Scientist: A phenylalanine on a target helix, surrounded by the binder's aromatic rings, marks this site on a tail assembly chaperone protein from Caudoviricetes.

The target sequence is MQEQKVVTIKGKDYTVQFPNVGQYYQIEVNKQRLSGGYYNTLLQNPTVSASNALDAIDIEATLSVICPQLLRDLKVGSLSELGLQDFQELRKIYLEQIFPFLKEGYDLLKS

The starting minibinder is QTPAEAEASRFVRMLYLQKMGLGMPDAEVRRKIRARIRRLPHMRDEIVAAAKFYLGEGFLDQN

Structure prediction before any mutation:
């Protein structure tokens, strides 16, 4: 299991730590707060809009705990303030590099 | 990066999230993936690749 991963975004390196138990719970709490309690409703209504909203919530909830400097460097109060192109670029990096790192670690803990 | 790859990725990612967050059984996830491939056979390769990425290399080899 990798304990950390480095990703490079616009020439700057960011270190993402695998979350400990407290951080894992905080990410889940953040998902509920950021979704206004509608997280499960979005899961039950699989439209393109719901998928984009879930991705924005997941990314912000996760990075605010395990890589907060990345979010601070975006200089917005929330990912909902990003232009669509900037959001899609962040989403691509997250899903291609950060999500597999997290999933690999979570999958090892289940086995 | 094609539109077909993006659509397949969104479809399978949503099933992954429903499995993890709503407890959708693996058999139901497989059934929905196989049904989508039957309905959209031209997207088979993209859907299979997404399933390997989100659900694991051997996920679709099981019932």
């Amino acid at each position: 299991m990798q304990e950390q991963k480095v990703v490079t975004i616009k020439g700057k390196d960011y270190t993402v730590q695998f979350p400990n138990v407290g951080q894992y719970y905080q990410i889940e709490v953040n998902k509920q707060r950021l979704s206004g309690g509608y997280y499960n409703t979005l899961l039950q209504n699989p439209t393109v809009s719901a998928s984009n909203a879930l991705d924005a919530i997941d990314i912000e909830a996760t990075l605010s705990v395990i890589c907060p400097q990345l979010l601070r460097d975006l200089k917005v109060g929330s990912l909902s303030e990003l232009g669509l192109q900037d959001f899609q670029e962040l989403r691509k990096i997250y899903l291609e590099q950060i999500f597999p790192f997290l999933k690999e670690g979570y999958d090892l803990l289940k086995s | 990066q094609t539109p077909a790859e993006a659509e397949a990725s969104r479809f399978v990612r949503m099933l992954y999230l429903q499995k993890m967050g709503l407890g959708m059984p693996d058999a139901e996830v497989r059934r929905k993936i196989r049904a989508r491939i039957r309905r959209l056979p031209h997207m088979r390769d993209e859907i299979v690749a997404a399933a390997k990425f989100y659900l694991g290399e051997g996920f679709l080899d099981q019932n």

What kind of evidence is there?

Colleague: Every structure and outcome is computed, with nothing measured in a lab. Each candidate is one mutation of the binder, compared with the best design so far.

Scientist: What does R13Y do? In the binder's first helix, R13 forms salt bridges with target D55 and D58 and rests against L95.

Colleague: It ranks far lower, and the model cannot place it reliably. Losing the positive charge beside those aspartates is a likely cause.

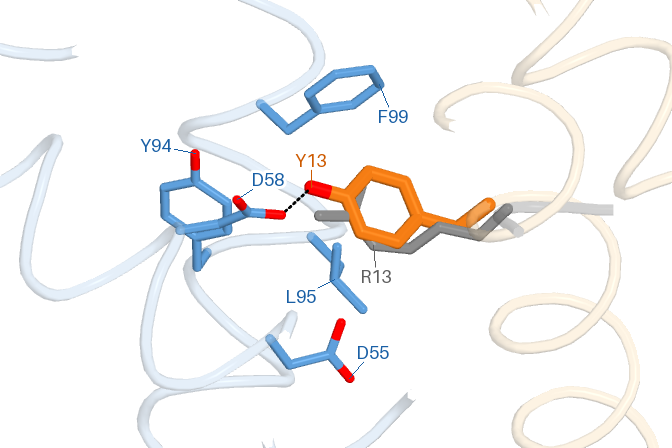
R13Y near target D55, D58 and L95, with the old side chain gray, the new one orange and target residues blue. The close-ups each come from a single predicted structure, whose polar contacts are dashed; the text counts only contacts that most of the models share.

Scientist: And L17F? On the same helix, L17 only grazes target L43, L54 and D58.

Colleague: It underperforms badly in silico, with no dependable binding arrangement. A rigid, uncharged ring may fit poorly so near an aspartate.

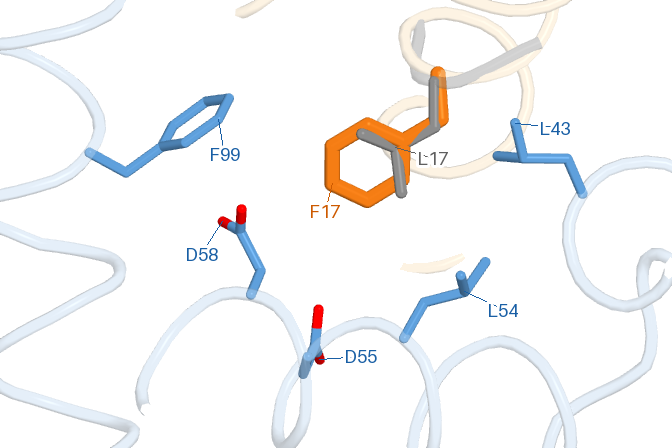
L17F with target L43, L54, D55 and D58.

Scientist: Further along, L22 lies against target N40, L43 and Q44. How does L22W fare?

Colleague: It is much less likely to bind, by the model. Its placement is uncertain, but tryptophan may be too bulky here.

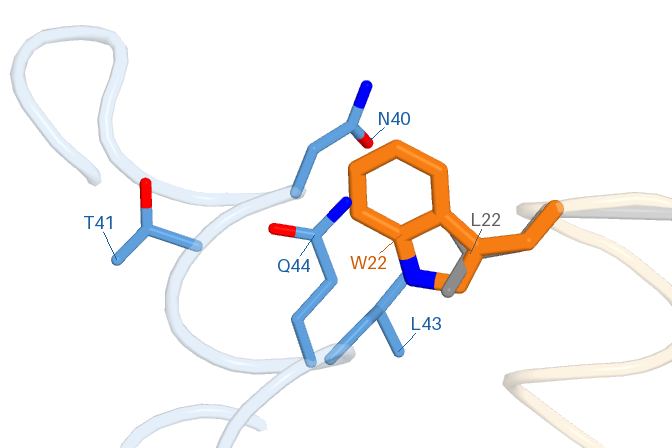
L22W laid onto the earlier design's pose, with target N40, L43 and Q44.

Scientist: Q18, also in the first helix, hydrogen-bonds to the backbone of target L43. What about Q18T?

Colleague: The modelled interaction gets far weaker, and no clear pose emerges. Threonine is probably too short to reach that backbone.

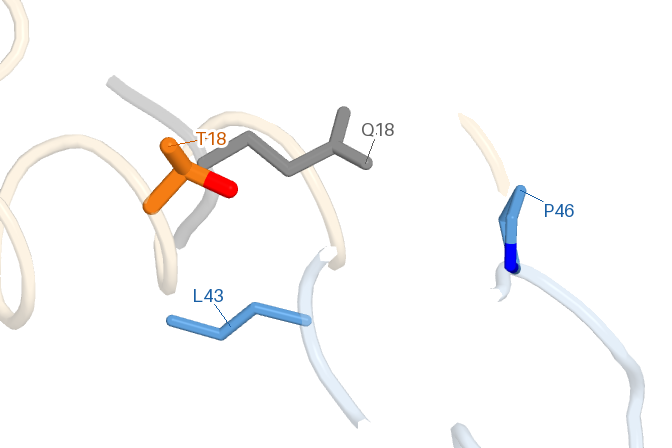
Q18T beside target L43 and P46.

Scientist: Suppose R13I replaces the arginine that meets target D55, D58 and L95?

Colleague: That ranks far lower, without a trustworthy pose. Isoleucine could suit the leucine but, like tyrosine, offers the aspartates no charge.

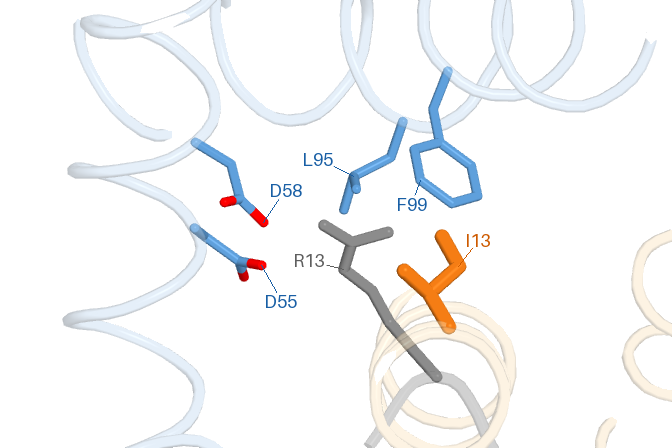
R13I with target D55, D58 and L95.

Scientist: Its neighbour M14 sits against target P46, S51 and L54. What happens with M14L?

Colleague: It underperforms in silico. Leucine keeps only the P46 contact, suggesting that methionine's longer, flexible chain covers this patch better.

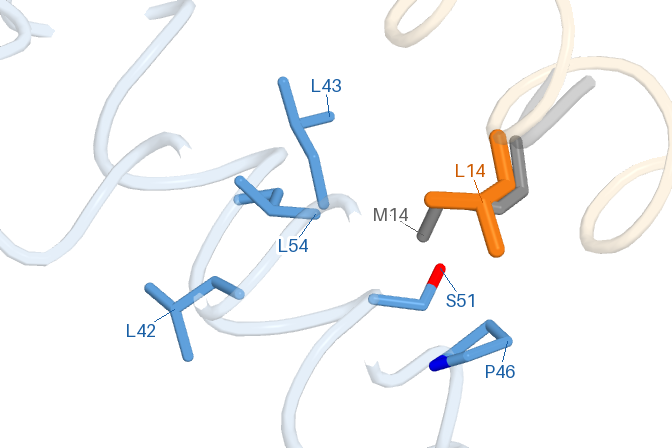
M14L among target P46, S51 and L54.

Scientist: And Q1N, in the loop at the binder's tip, where Q1 has no consistent target contact?

Colleague: The ranking is essentially unchanged, so Q1 stays. Asparagine just brushes target E96, and this end seems to contribute little.

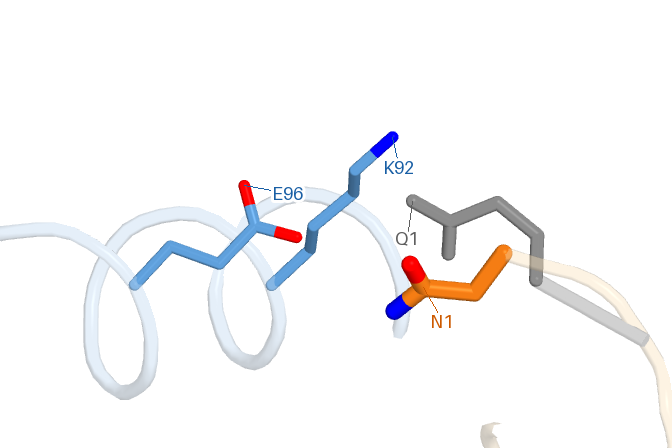
Q1N near target K92 and E96.

Scientist: Back in the first helix, Y16 leans on target F99. How does Y16V compare?

Colleague: It is less likely to bind, by the model. Valine touches target F99 and K103, and binder L17 and M20 gain contacts, but binder F53 loses F99. The tyrosine ring may help organize the aromatic cluster.

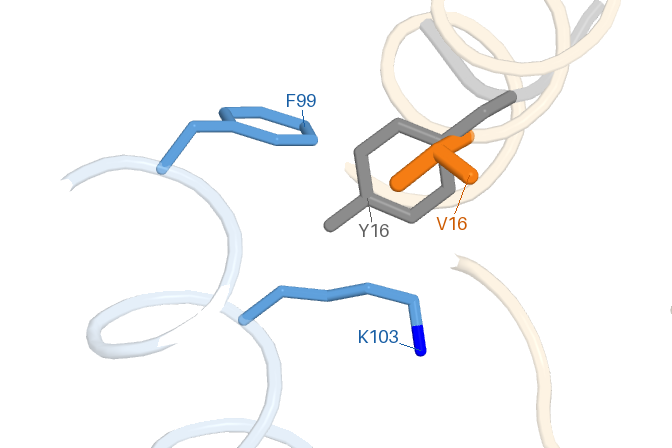
Y16V with target F99 and K103.

Scientist: What about L22G, removing the side chain that meets target N40, L43 and Q44?

Colleague: The modelled interaction weakens sharply, and the binder has no convincing placement. Glycine gives up the packing and may loosen the helix. Taken with tryptophan, this suggests a medium-sized side chain belongs here.

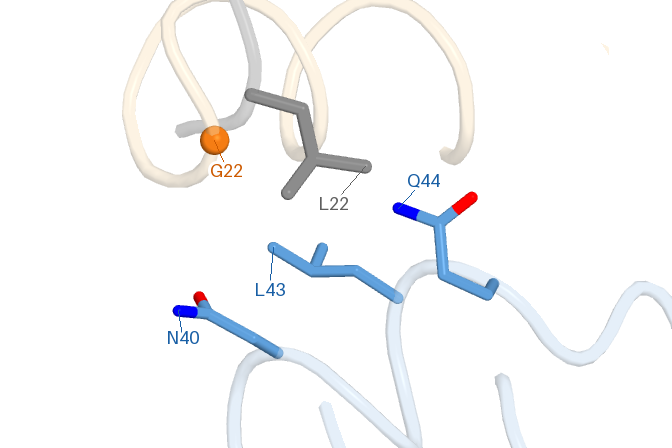
L22G beside target N40, L43 and Q44.

Scientist: Next door, G21 makes only glancing contact with target L43. What does G21H do?

Colleague: It outperforms the starting design in silico and becomes the best design so far. Histidine settles against target Y39 and L43, and binder L17 now rests on L43 too, though binder M14 loses L54. The ring probably fills space that glycine leaves empty.

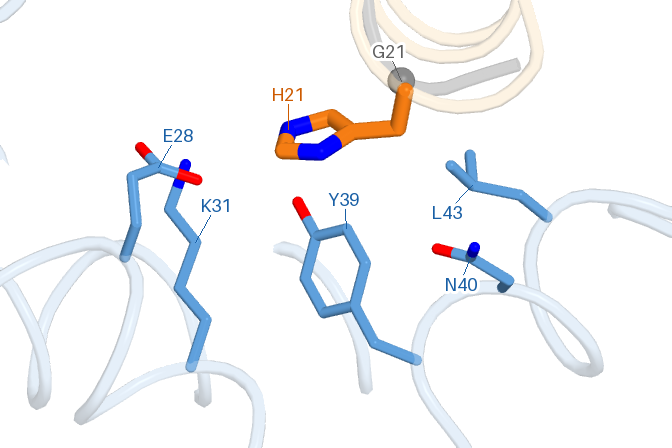
G21H with target Y39, N40 and L43.

Scientist: With H21 in place, the adjacent M20 touches target K110. How about M20W?

Colleague: It ranks lower. Tryptophan reaches target Y106 as well as K110, and binder Y16 and Y54 gain contacts with K103, while binder R10 loses a hydrogen bond to target N52. These contacts don't clearly explain the drop.

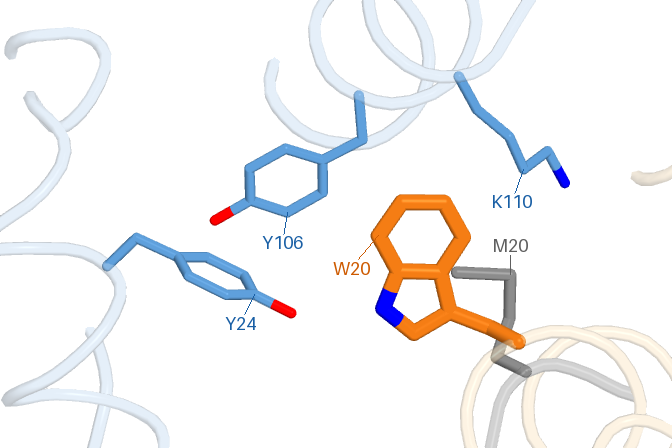
M20W near target Y106 and K110.

Scientist: And R13Y in this H21 design, where R13 still pairs with target D55 and D58 and touches L95?

Colleague: It is far less likely to bind, by the model. Tyrosine hydrogen-bonds to D58 and lies against target L95 and F99, but the salt bridges are gone. Among other shifts, binder R10 leaves target S51 and binder F53 leaves F99. A neutral hydrogen bond seems a poor substitute for charge pairing.

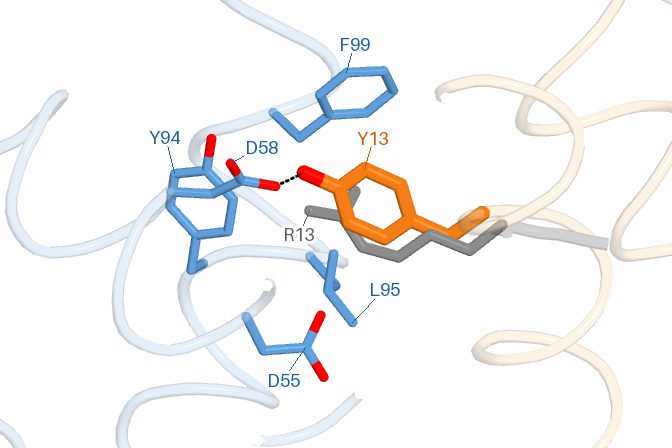
R13Y with target D55, D58, L95 and F99.

Scientist: In the binder's third helix, F53 covers target F99 and P100. What comes of F53N?

Colleague: The modelled interaction gets weaker. Asparagine only skims target K103, and binder R10 loses its bond to target N52. A small polar group probably cannot replace a ring on this nonpolar surface.

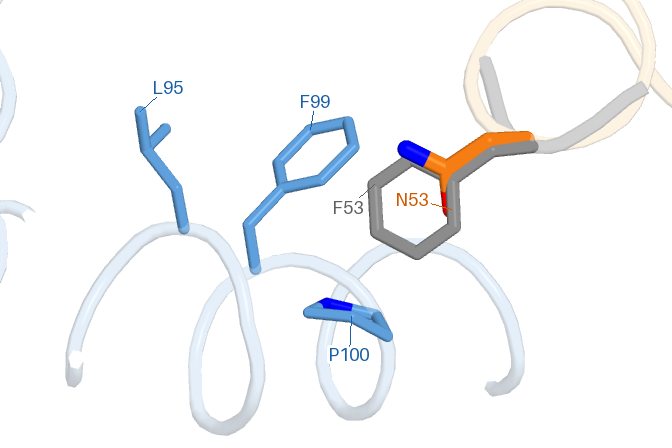
F53N beside target L95, F99 and P100.

Scientist: Q18 now both packs against target L43 and bonds to its backbone. What about Q18I?

Colleague: It underperforms by a wide margin in silico. Isoleucine keeps the packing but cannot make the hydrogen bond, which probably matters. Binder M14 and H21 gain contacts, while binder L22 loses target Q44.

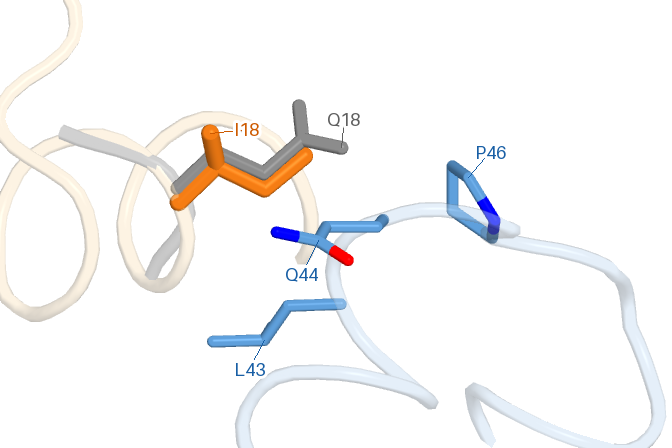
Q18I with target L43, Q44 and P46.

Scientist: How does H21W fare, enlarging the ring that sits on target Y39 and L43?

Colleague: It ranks much lower. Tryptophan keeps L43 but trades Y39 for target Y24 and Y106. Binder R13 loses its salt bridge to target D58, and binder F53 loses F99, so the larger ring may push the whole binder out of position.

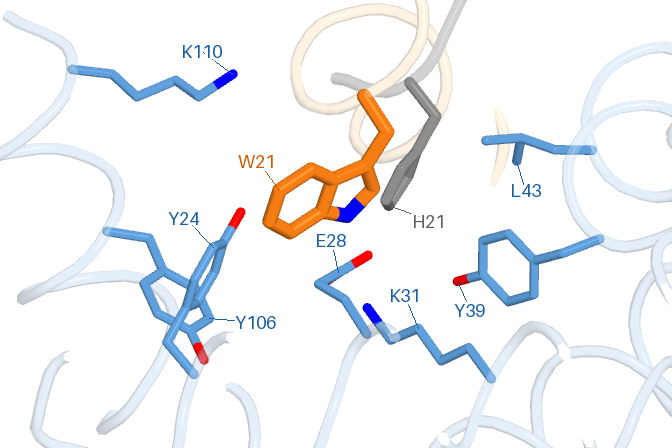
H21W among target Y24, Y39, L43 and Y106.

Scientist: And Q18H, at the glutamine that contacts target L43 and its backbone?

Colleague: It is less likely to bind, by the model. Histidine preserves both the packing and the hydrogen bond, while binder M14 swaps target P46 for L54. Keeping the bond may explain why the drop is smaller than with threonine or isoleucine, but glutamine's shape seems to matter too.

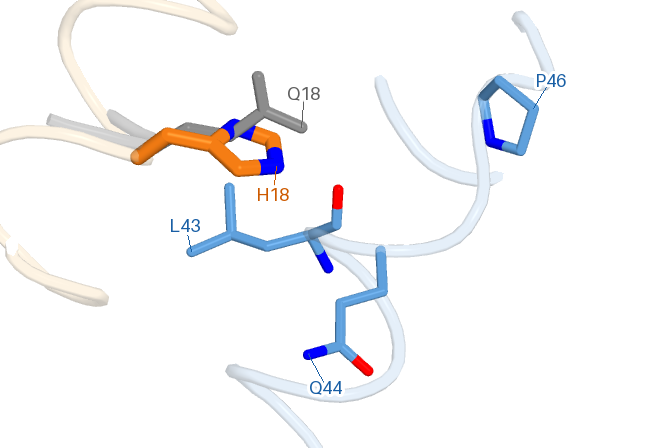
Q18H beside target L43, Q44 and P46.

Scientist: L17 now rests on target L43. What does L17R do?

Colleague: The modelled interaction gets stronger, making this the best design so far. Arginine lies along target L43 and L54 and forms salt bridges with D55 and D58. Binder M14 gains L43 and L54, although binder R10 loses its hydrogen bonds to target S51 and N52. Unlike phenylalanine, arginine can probably serve both surfaces, with a flexible stem for the leucines and a charged tip for the aspartates.

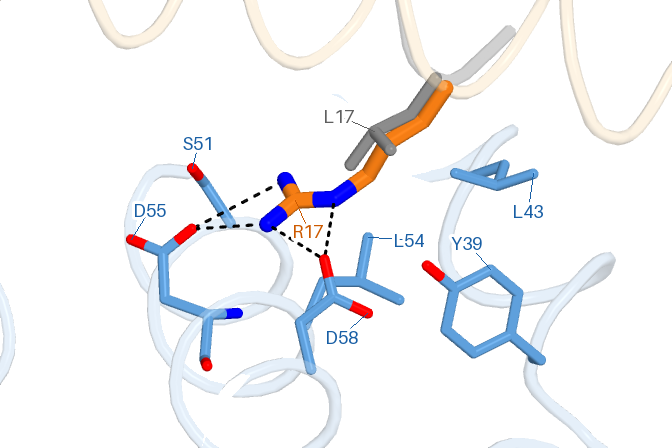
L17R with target L43, L54, D55 and D58.

Scientist: Which design is best overall?

Colleague: The one carrying G21H and L17R. It ranks far higher than the start, with a confidently predicted interface.

Its sequence is QTPAEAEASRFVRMLYRQKMHLGMPDAEVRRKIRARIRRLPHMRDEIVAAAKFYLGEGFLDQN

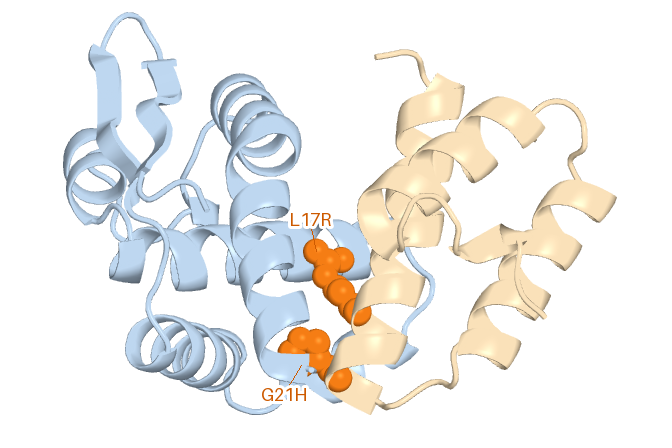
The whole final complex, with the target pale blue, the binder pale orange and the side chains that differ from the start as orange spheres.

Scientist: So what does this target want from a binder?

Colleague: The predictions favor a helix that brings positive charge to target D55 and D58 and packs closely around target L43. Arginines at binder positions 13 and 17 supply the charge. In the final model R17 reaches both aspartates, while R13 pairs with D55 despite lying near the like-charged target R91.

Around L43, they favor a flexible methionine at binder position 14, a glutamine at 18 to bond with the target backbone, a modest ring such as histidine at 21 and a medium-sized leucine at 22. Target F99 suits aromatic partners at binder positions 16 and 53. Binder Y54 touches it too, but no candidate varies that position.

They argue against uncharged replacements at 13, phenylalanine at 17, side chains at 18 that lose the hydrogen bond, small residues at 16, 22 or 53, and tryptophan at 20, 21 or 22.